Target, an AraC family transcriptional regulator from Mesorhizobium (possibly a single domain of it): MRGFLTSGEDDDQETVQRWEPVEDLPQAACQVWRLRSDNQFELTVEGNFFIGTSERTLKIDFHRVLAISAHDDMLGLAHVRDGGSIPLIDPGTQVTYRWPILRVENSHWLRSIPGPTDDCSHFLLLSLECTVEVIAREAIAAWI

Starting nanobody: EVQLVESGGGLVQAGGSLRLSCVASGITYGLLYMAWYRQPPGNERDWVATIKRDRLTYADSVKGRFTVSRDNAKNTLYLQMNSLEPEDTATYYCWDIRIDIWGQGTLVTVSS

The two are predicted to dock like this:
């Protein structure tokens, strides 16, 4: 039995980090993530952003995908993991995030996958419409 | 030049009603993701209501008394306020969530 004041509880806690797969990713809300998959190993997502009044689309190509989860986010914070460490555009709504593109650390979902997963990441994509989660080995993003 | 302009505020007795308008100019993409906030005198901004496409959410303090609607042909967001109480006294703002712009506000004063 481990001691009652161990780092084991901290090691089990999921946390999130901002992921910036492109230079100059704005602190702006993503309207919606749209998903496309040509086969079970590949996933493309496209997110719509406004930078000022100009609409831009960010494309993220995930490769060697192990798992995908998508949820309607009608209730806002259904999938927020860290009790408010993700900055909001407006703290009153709690559904409008400045960091829509995140990685999950100490992911329980990732650890539940059998086999060698040391090179995998758990990505968390927030938007005004939906939340998308992806476990994959590679992710490449570009503005289009 | 995108602008949001609120109007319809004024003085009203407790129990009364007002309809606020938020007119958007310079916007071609519709008013799909909008919110109403209010700032009571000397206080911080408080969330009132949000519309995301066809989904409406309201702060508990206004639920059942306030209704948000939208007329896309007029690029206008509305806040219908019924059963007004003195604590509803505030400057009311609309917010375009996607481009993060605010209107200048319209003052509502509810007298007892």
């Amino acid at each position: 039995m481990r001691g009652f004041l161990t780092s084991g509880e901290d090691d089990d806690q999921e946390t999130v980090q901002r992921w910036e797969p492109v230079e100059d990713l704005p602190q702006a809300a993503c309207q919606v993530w749209r998903l496309r998959s040509d086969n079970q190993f590949e996933l493309t997502v496209e997110g719509n952003f406004f930078i000022g009044t100009s609409e831009r689309t960010l494309k993220i190509d995930f490769h060697r995908v192990l798992a995908i989860s998508a949820h309607d986010d009608m209730l806002g914070l259904a999938h927020v993991r860290d009790g408010g460490s993700i900055p909001l555009i407006d703290p009153g709504t709690q559904v409008t995030y400045r960091w829509p593109i995140l990685r999950v650390e100490n992911s329980h979902w990732l650890r539940s996958i059998p086999g060698p997963t040391d090179d995998c990441s758990h990505f968390l994509l927030l938007s005004l419409e939906c939340t998308v989660e992806v476990i994959a080995r590679e992710a490449i993003a570009a503005w289009i | 030049e995108v602008q949001l302009v609120e109007s319809g505020g004024g003085l009203v007795q407790a129990g009364g009603s007002l309809r606020l308008s938020c007119v958007a100019s310079g916007i071609t993409y519709g008013l799909l993701y909008m919110a109403w906030y209010r700032q009571p005198p000397g206080n911080e901004r408080d969330w009132v209501a949000t519309i995301k496409r066809d989904r409406l959410t309201y702060a508990d303090s206004v639920k059942g008394r306030f209704t948000v609607s939208r007329d896309n042909a007029k690029n206008t967001l509305y806040l219908q306020m019924n059963s007004l109480e003195p604590e509803d006294t505030a400057t009311y703002y609309c917010w375009d969530i996607r481009i993060d712009i605010w209107g200048q506000g319209t003052l509502v004063t509810v007298s007892s």

The site spans a target strand carrying Phe50 and loops carrying Gln31, Met74, Leu128 and Glu129. The nanobody meets it with all three CDR loops and some framework residues. Numbering is sequential along each chain and follows no antibody scheme.

Nothing here is measured: all structures and binding effects are computational predictions. Each variant is compared with the parent sequence, the best design so far, which is replaced only where stated.

What does Y33L do in CDR1?

Prediction: Computed binding goes down sharply. The binder's Tyr33 packs against target Gln31, Leu128 and Glu129 and hydrogen-bonds to Glu129. With leucine, which has neither ring nor hydroxyl, no reliable pose emerges.

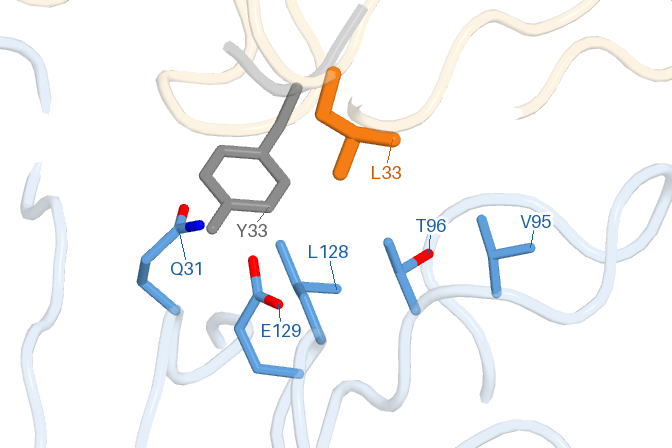
Y33L near target Gln31, Leu128 and Glu129, with the old side chain gray, the new one orange and target residues blue. Only one of the repeated predictions is pictured each time, with dashes for its possible hydrogen bonds; some don't hold up in repeat predictions, and the text doesn't count them.

How does K52R fare in CDR2?

Prediction: Computed binding is about the same. The binder's Lys52 packs on target Leu128 and hydrogen-bonds to its backbone. Arginine keeps that bond, adds one to the Asp73 backbone and packs on target Val95 instead. Either long, positive side chain seems to suit these backbone oxygens.

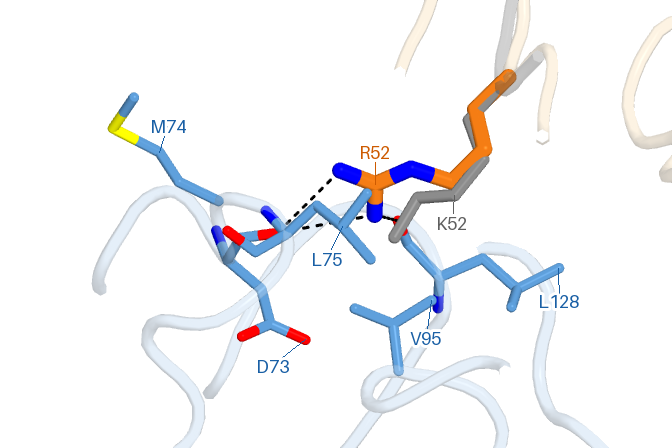
K52R with target Asp73, Val95 and Leu128.

What happens with Y33M?

Prediction: The change is computed to be strongly unfavorable. Tyrosine's contacts with target Gln31, Leu128 and Glu129 give way to an uncertain binding mode. Methionine's flexibility apparently cannot make up for a flat ring and a hydrogen-bond donor.

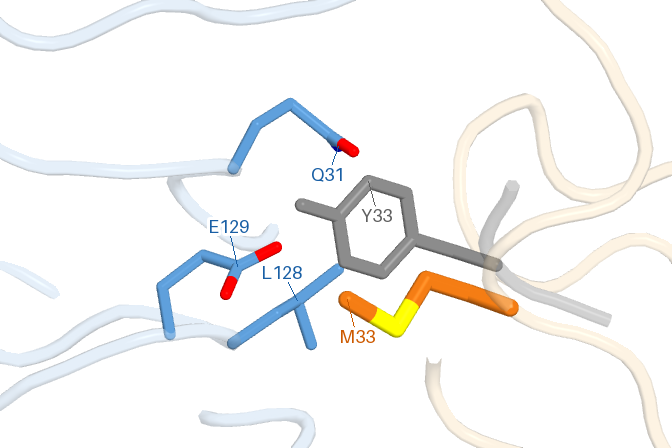
Y33M with target Gln31, Leu128 and Glu129.

What is the effect of I99P in CDR3?

Prediction: Computed binding goes down steeply. The binder's Ile99 rests against target Phe50, Gly52 and Thr53, whereas the proline variant cannot be placed with confidence. Proline restricts the backbone and removes its amide hydrogen, which may distort the loop.

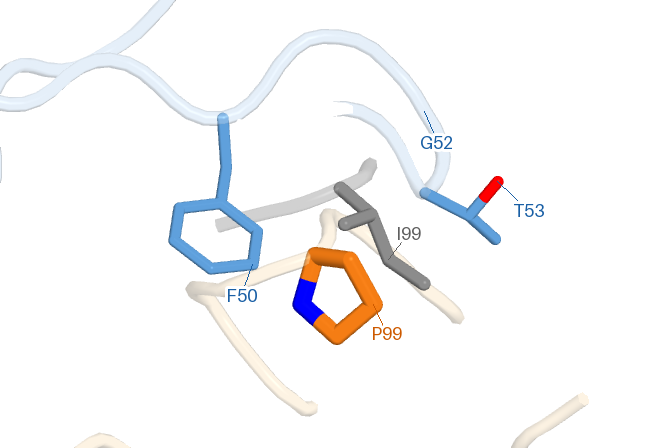
I99P with target Phe50, Gly52 and Thr53.

How does K52Y compare with the parent sequence?

Prediction: Computed binding goes down. Tyrosine packs on target Met74 but gives up lysine's packing and backbone bond at Leu128. The pose shifts, separating the binder's Ile97 from Leu128 and its Arg98 from Gln31. A rigid, neutral ring probably fits poorly where the slender lysine reaches in.

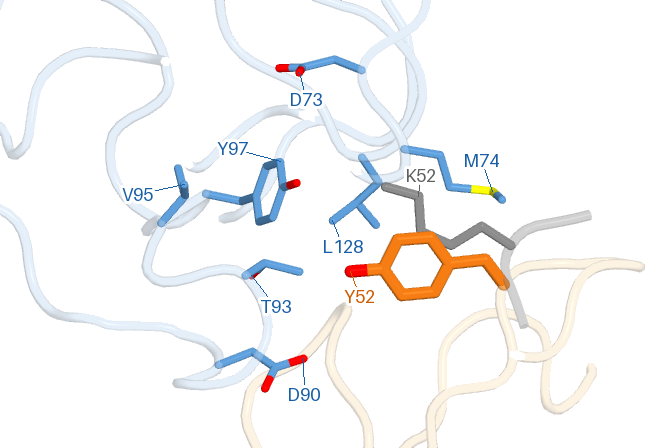
K52Y with target Asp73, Met74 and Leu128.

What does I99M do?

Prediction: Computed binding is essentially unchanged. Methionine retains isoleucine's packing on target Phe50 and Thr53 and loses Gly52, suggesting that this spot accepts more than one hydrophobic shape.

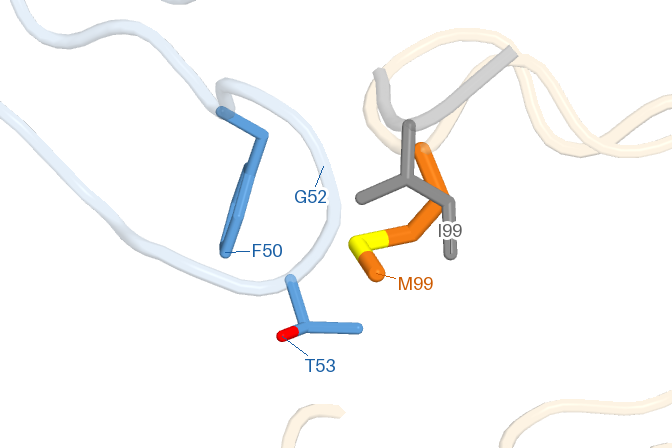
I99M with target Phe50, Gly52 and Thr53.

What follows from I97R in CDR3?

Prediction: This change is computed to be highly unfavorable. The binder's Ile97 packs against target Thr96 and Leu128, and arginine leaves no dependable pose. A long, charged side chain is probably hard to bury against this largely nonpolar patch.

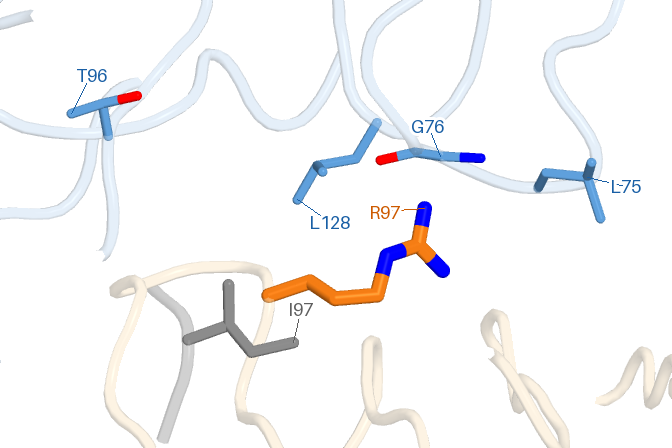
I97R with target Thr96 and Leu128.

How does Y29F fare in CDR1?

Prediction: Computed binding goes up, and this variant becomes the parent sequence. The binder's Tyr29 packs on target Phe50; phenylalanine keeps that contact and also meets Thr53. Dropping the hydroxyl may let the ring settle differently, though such a small difference in contacts is a tentative explanation.

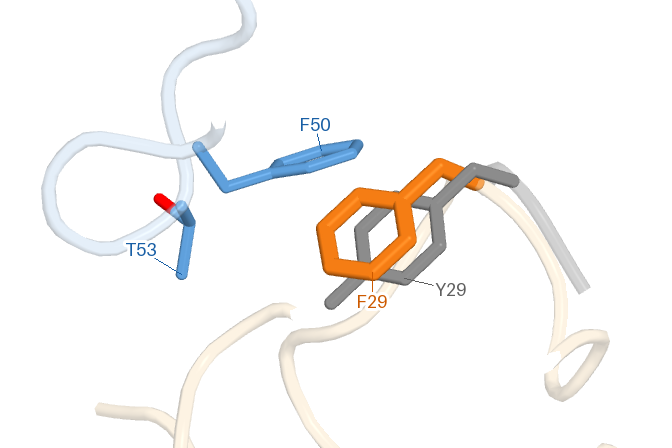
Y29F with target Phe50 and Thr53.

What does K52R do with Phe29 in place?

Prediction: Computed binding stays about level. In this parent sequence, the binder's Lys52 forms a salt bridge with target Asp73 and a hydrogen bond to the Leu128 backbone. Arginine keeps only the backbone bond, which suggests that the salt bridge is dispensable.

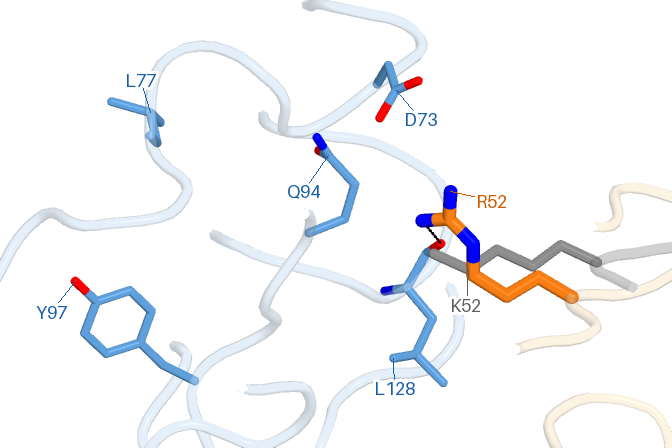
K52R with target Asp73 and Leu128.

What is the effect of Y33I?

Prediction: Computed binding goes down by a large margin. No trustworthy pose replaces the one in which tyrosine contacts target Gln31, Leu128 and Glu129. Isoleucine, like leucine and methionine, is hydrophobic but not aromatic and cannot donate a hydrogen bond to Glu129. These variants do not separate the value of the ring from that of the hydroxyl.

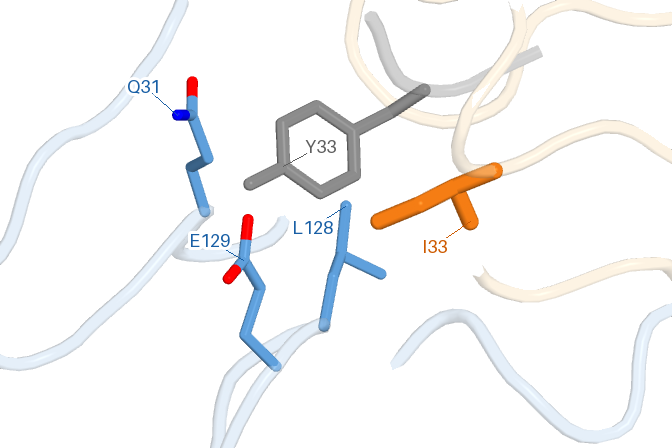
Y33I with target Gln31, Leu128 and Glu129.

What happens with R55Y in CDR2?

Prediction: The change is computed to be favorable and joins Phe29 in the parent sequence. The binder's Arg55 packs on target Met74, while tyrosine covers both Met74 and Leu75. A broad ring plausibly suits these hydrophobic residues better than a charged group. Nearby, the binder's Lys52 trades its Asp73 salt bridge for a bond to that residue's backbone and gains packing on Met74 and Leu128.

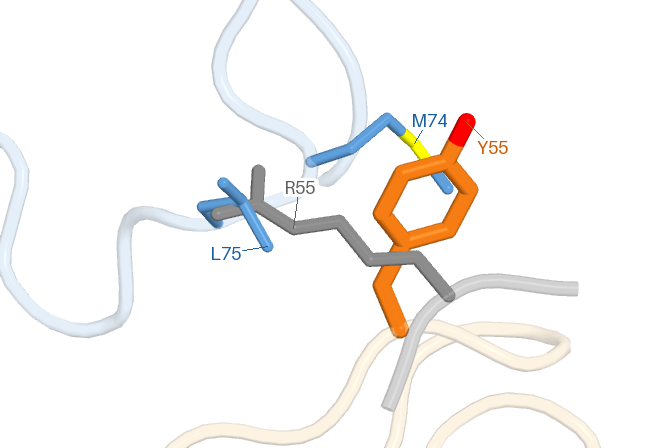
R55Y with target Met74 and Leu75.

How does R98H fare in CDR3?

Prediction: Computed binding goes down. The binder's Arg98 packs on target Gln31 and Phe50 and hydrogen-bonds to Gln31. Histidine keeps the packing and adds Leu128, but loses the bond. The binder's Tyr33 now bonds to Gln31, while its Ile99 leaves target Gly52. Histidine may be too short to make useful polar contacts here.

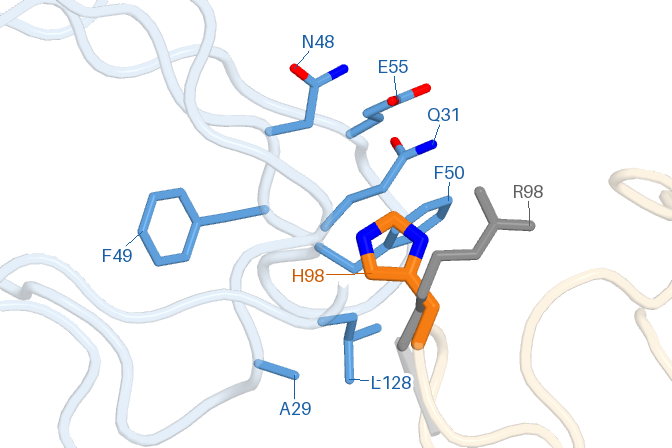
R98H with target Gln31, Phe50 and Leu128.

What does R98Y do?

Prediction: Computed binding goes up, making this variant the parent sequence. Tyrosine gives up arginine's bond to target Gln31 but still packs on Gln31 and Phe50, and extends to Asn48, Phe49, Glu55 and Leu128. It also hydrogen-bonds to Glu55 and the Phe49 backbone. A large ring with a polar tip appears to fill this pocket and find partners along its strands. Elsewhere, the binder's Tyr33 gains a bond to Gln31, and its framework Tyr37 gains one to the target's Thr93 backbone.

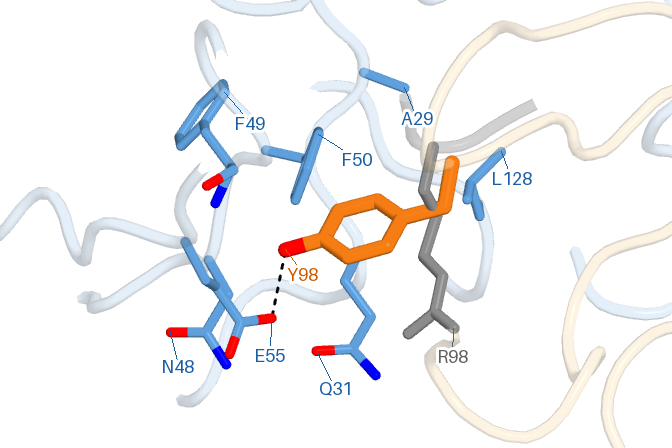
R98Y with target Gln31, Asn48, Phe49, Phe50, Glu55 and Leu128.

What is the effect of the reverse change F29Y, with Tyr55 and Tyr98 present?

Prediction: Computed binding is about the same. Both rings pack on target Phe50 and Glu55, although the binder's Tyr37 loses its bond to Thr93. Phenylalanine's earlier advantage therefore seems to depend on the rest of the binder.

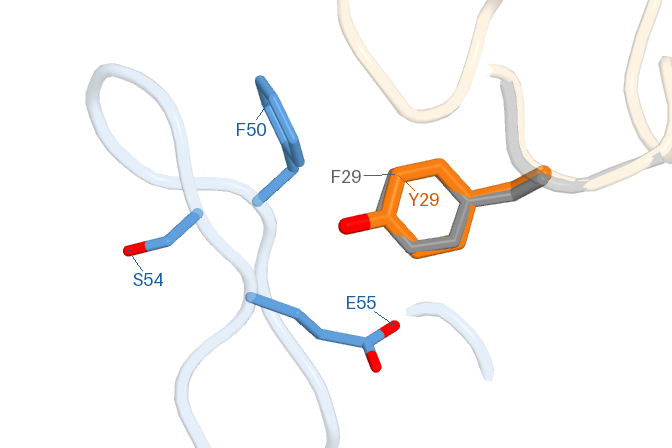
F29Y with target Phe50 and Glu55.

What happens with F29G?

Prediction: Computed binding holds roughly steady. Glycine makes no lasting contact with the target, so the ring's packing on Phe50 and Glu55 disappears. One possible reason this costs so little is that the binder's Tyr98 engages those same residues.

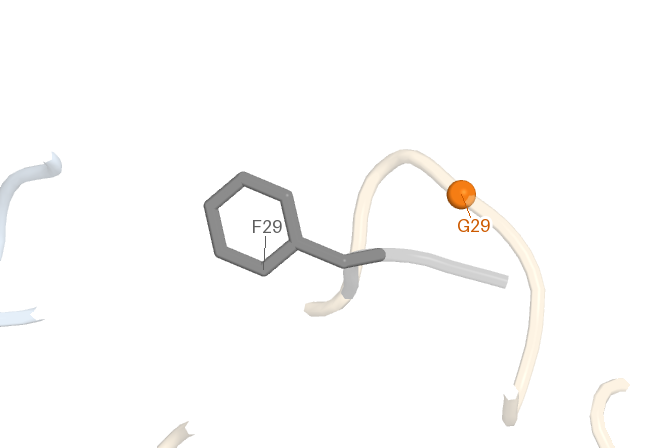
F29G, with the old binder laid onto the new pose and no target residue close enough to be drawn.

How does K52T compare with the parent sequence?

Prediction: The change is computed to be unfavorable. Lysine bonds to the backbones of target Asp73 and Leu128 and packs on Met74 and Leu128, whereas threonine only packs on Leu77. The binder's Asp54 also ends up near the like-charged target Glu129, and its Tyr33 and Tyr37 lose their bonds to Gln31 and Thr93. Threonine probably lacks the reach and charge that lysine and arginine share.

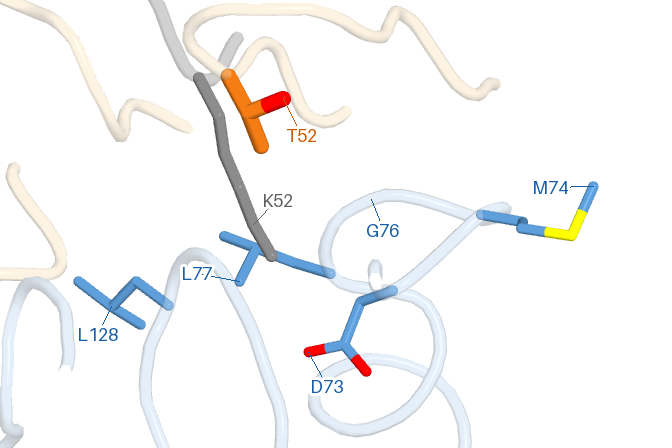
K52T with target Asp73, Met74, Leu77 and Leu128.

What follows from Y98L?

Prediction: Computed binding goes down. Leucine still packs on target Gln31, Phe50 and Leu128, but loses tyrosine's contacts with Asn48, Phe49 and Glu55, hydrogen bonds included. As with histidine, occupying only part of the pocket seems insufficient.

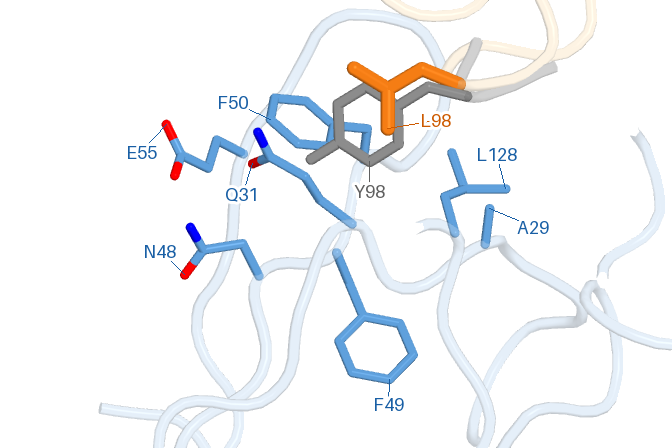
Y98L with target Gln31, Phe49, Phe50, Glu55 and Leu128.

What does Y98G do?

Prediction: This change is computed to be unfavorable. Tyrosine's packing and hydrogen bonds are replaced by glancing contact with target Ala29, Phe50 and Leu128. The pose shifts, and the binder's Tyr37 and Trp95 lose their bond and packing, respectively, at target Thr93. The tyrosine side chain likely helps hold the whole nanobody in position.

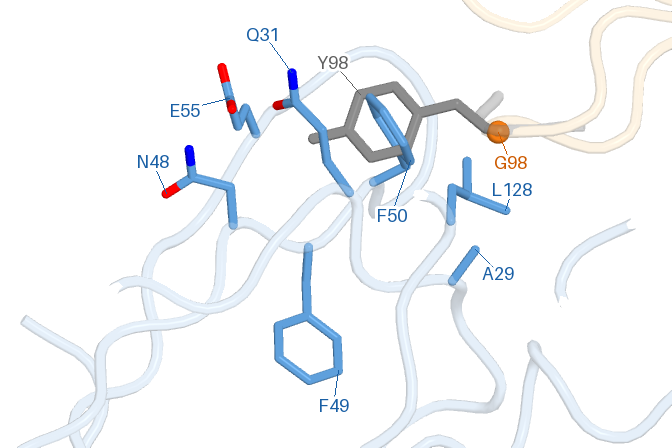
Y98G with target Ala29, Phe50 and Leu128.

The best design overall carries Y29F, R55Y and R98Y. Its computed binding is far above that of the starting nanobody, and its interface is predicted with confidence.

Final sequence: EVQLVESGGGLVQAGGSLRLSCVASGITFGLLYMAWYRQPPGNERDWVATIKRDYLTYADSVKGRFTVSRDNAKNTLYLQMNSLEPEDTATYYCWDIYIDIWGQGTLVTVSS

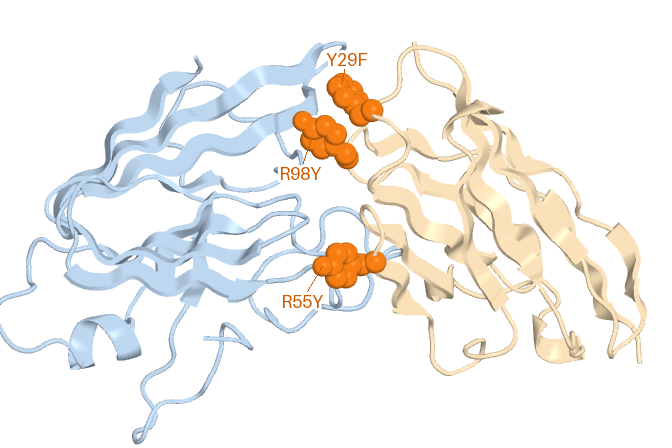
The final complex, with the target pale blue, the binder pale orange and side chains that differ from the start as orange spheres.

What does this target want from a binder?

The predictions favor tyrosine at three binder positions. Tyr33 packs on target Leu128 and bonds to Gln31 and Glu129, Tyr55 covers Met74 and Leu75, and Tyr98 lies against Phe50 while bonding to Glu55 and the Phe49 backbone. They also favor a long, positive side chain at binder position 52 that reaches the Leu128 backbone, with lysine and arginine about equal.

In CDR3, isoleucine suits position 97, and isoleucine or methionine suits position 99. Position 29 is tolerant once Tyr55 and Tyr98 are present. Salt bridges from binder Arg53 to target Glu129 and from binder Asp100 to target Arg98 also feature in the final model, but no variant tests them.

The predictions argue most strongly against aliphatic replacements for the binder's Tyr33, arginine at 97 and proline at 99. They also disfavor tyrosine or threonine at 52, and histidine, leucine or glycine at 98.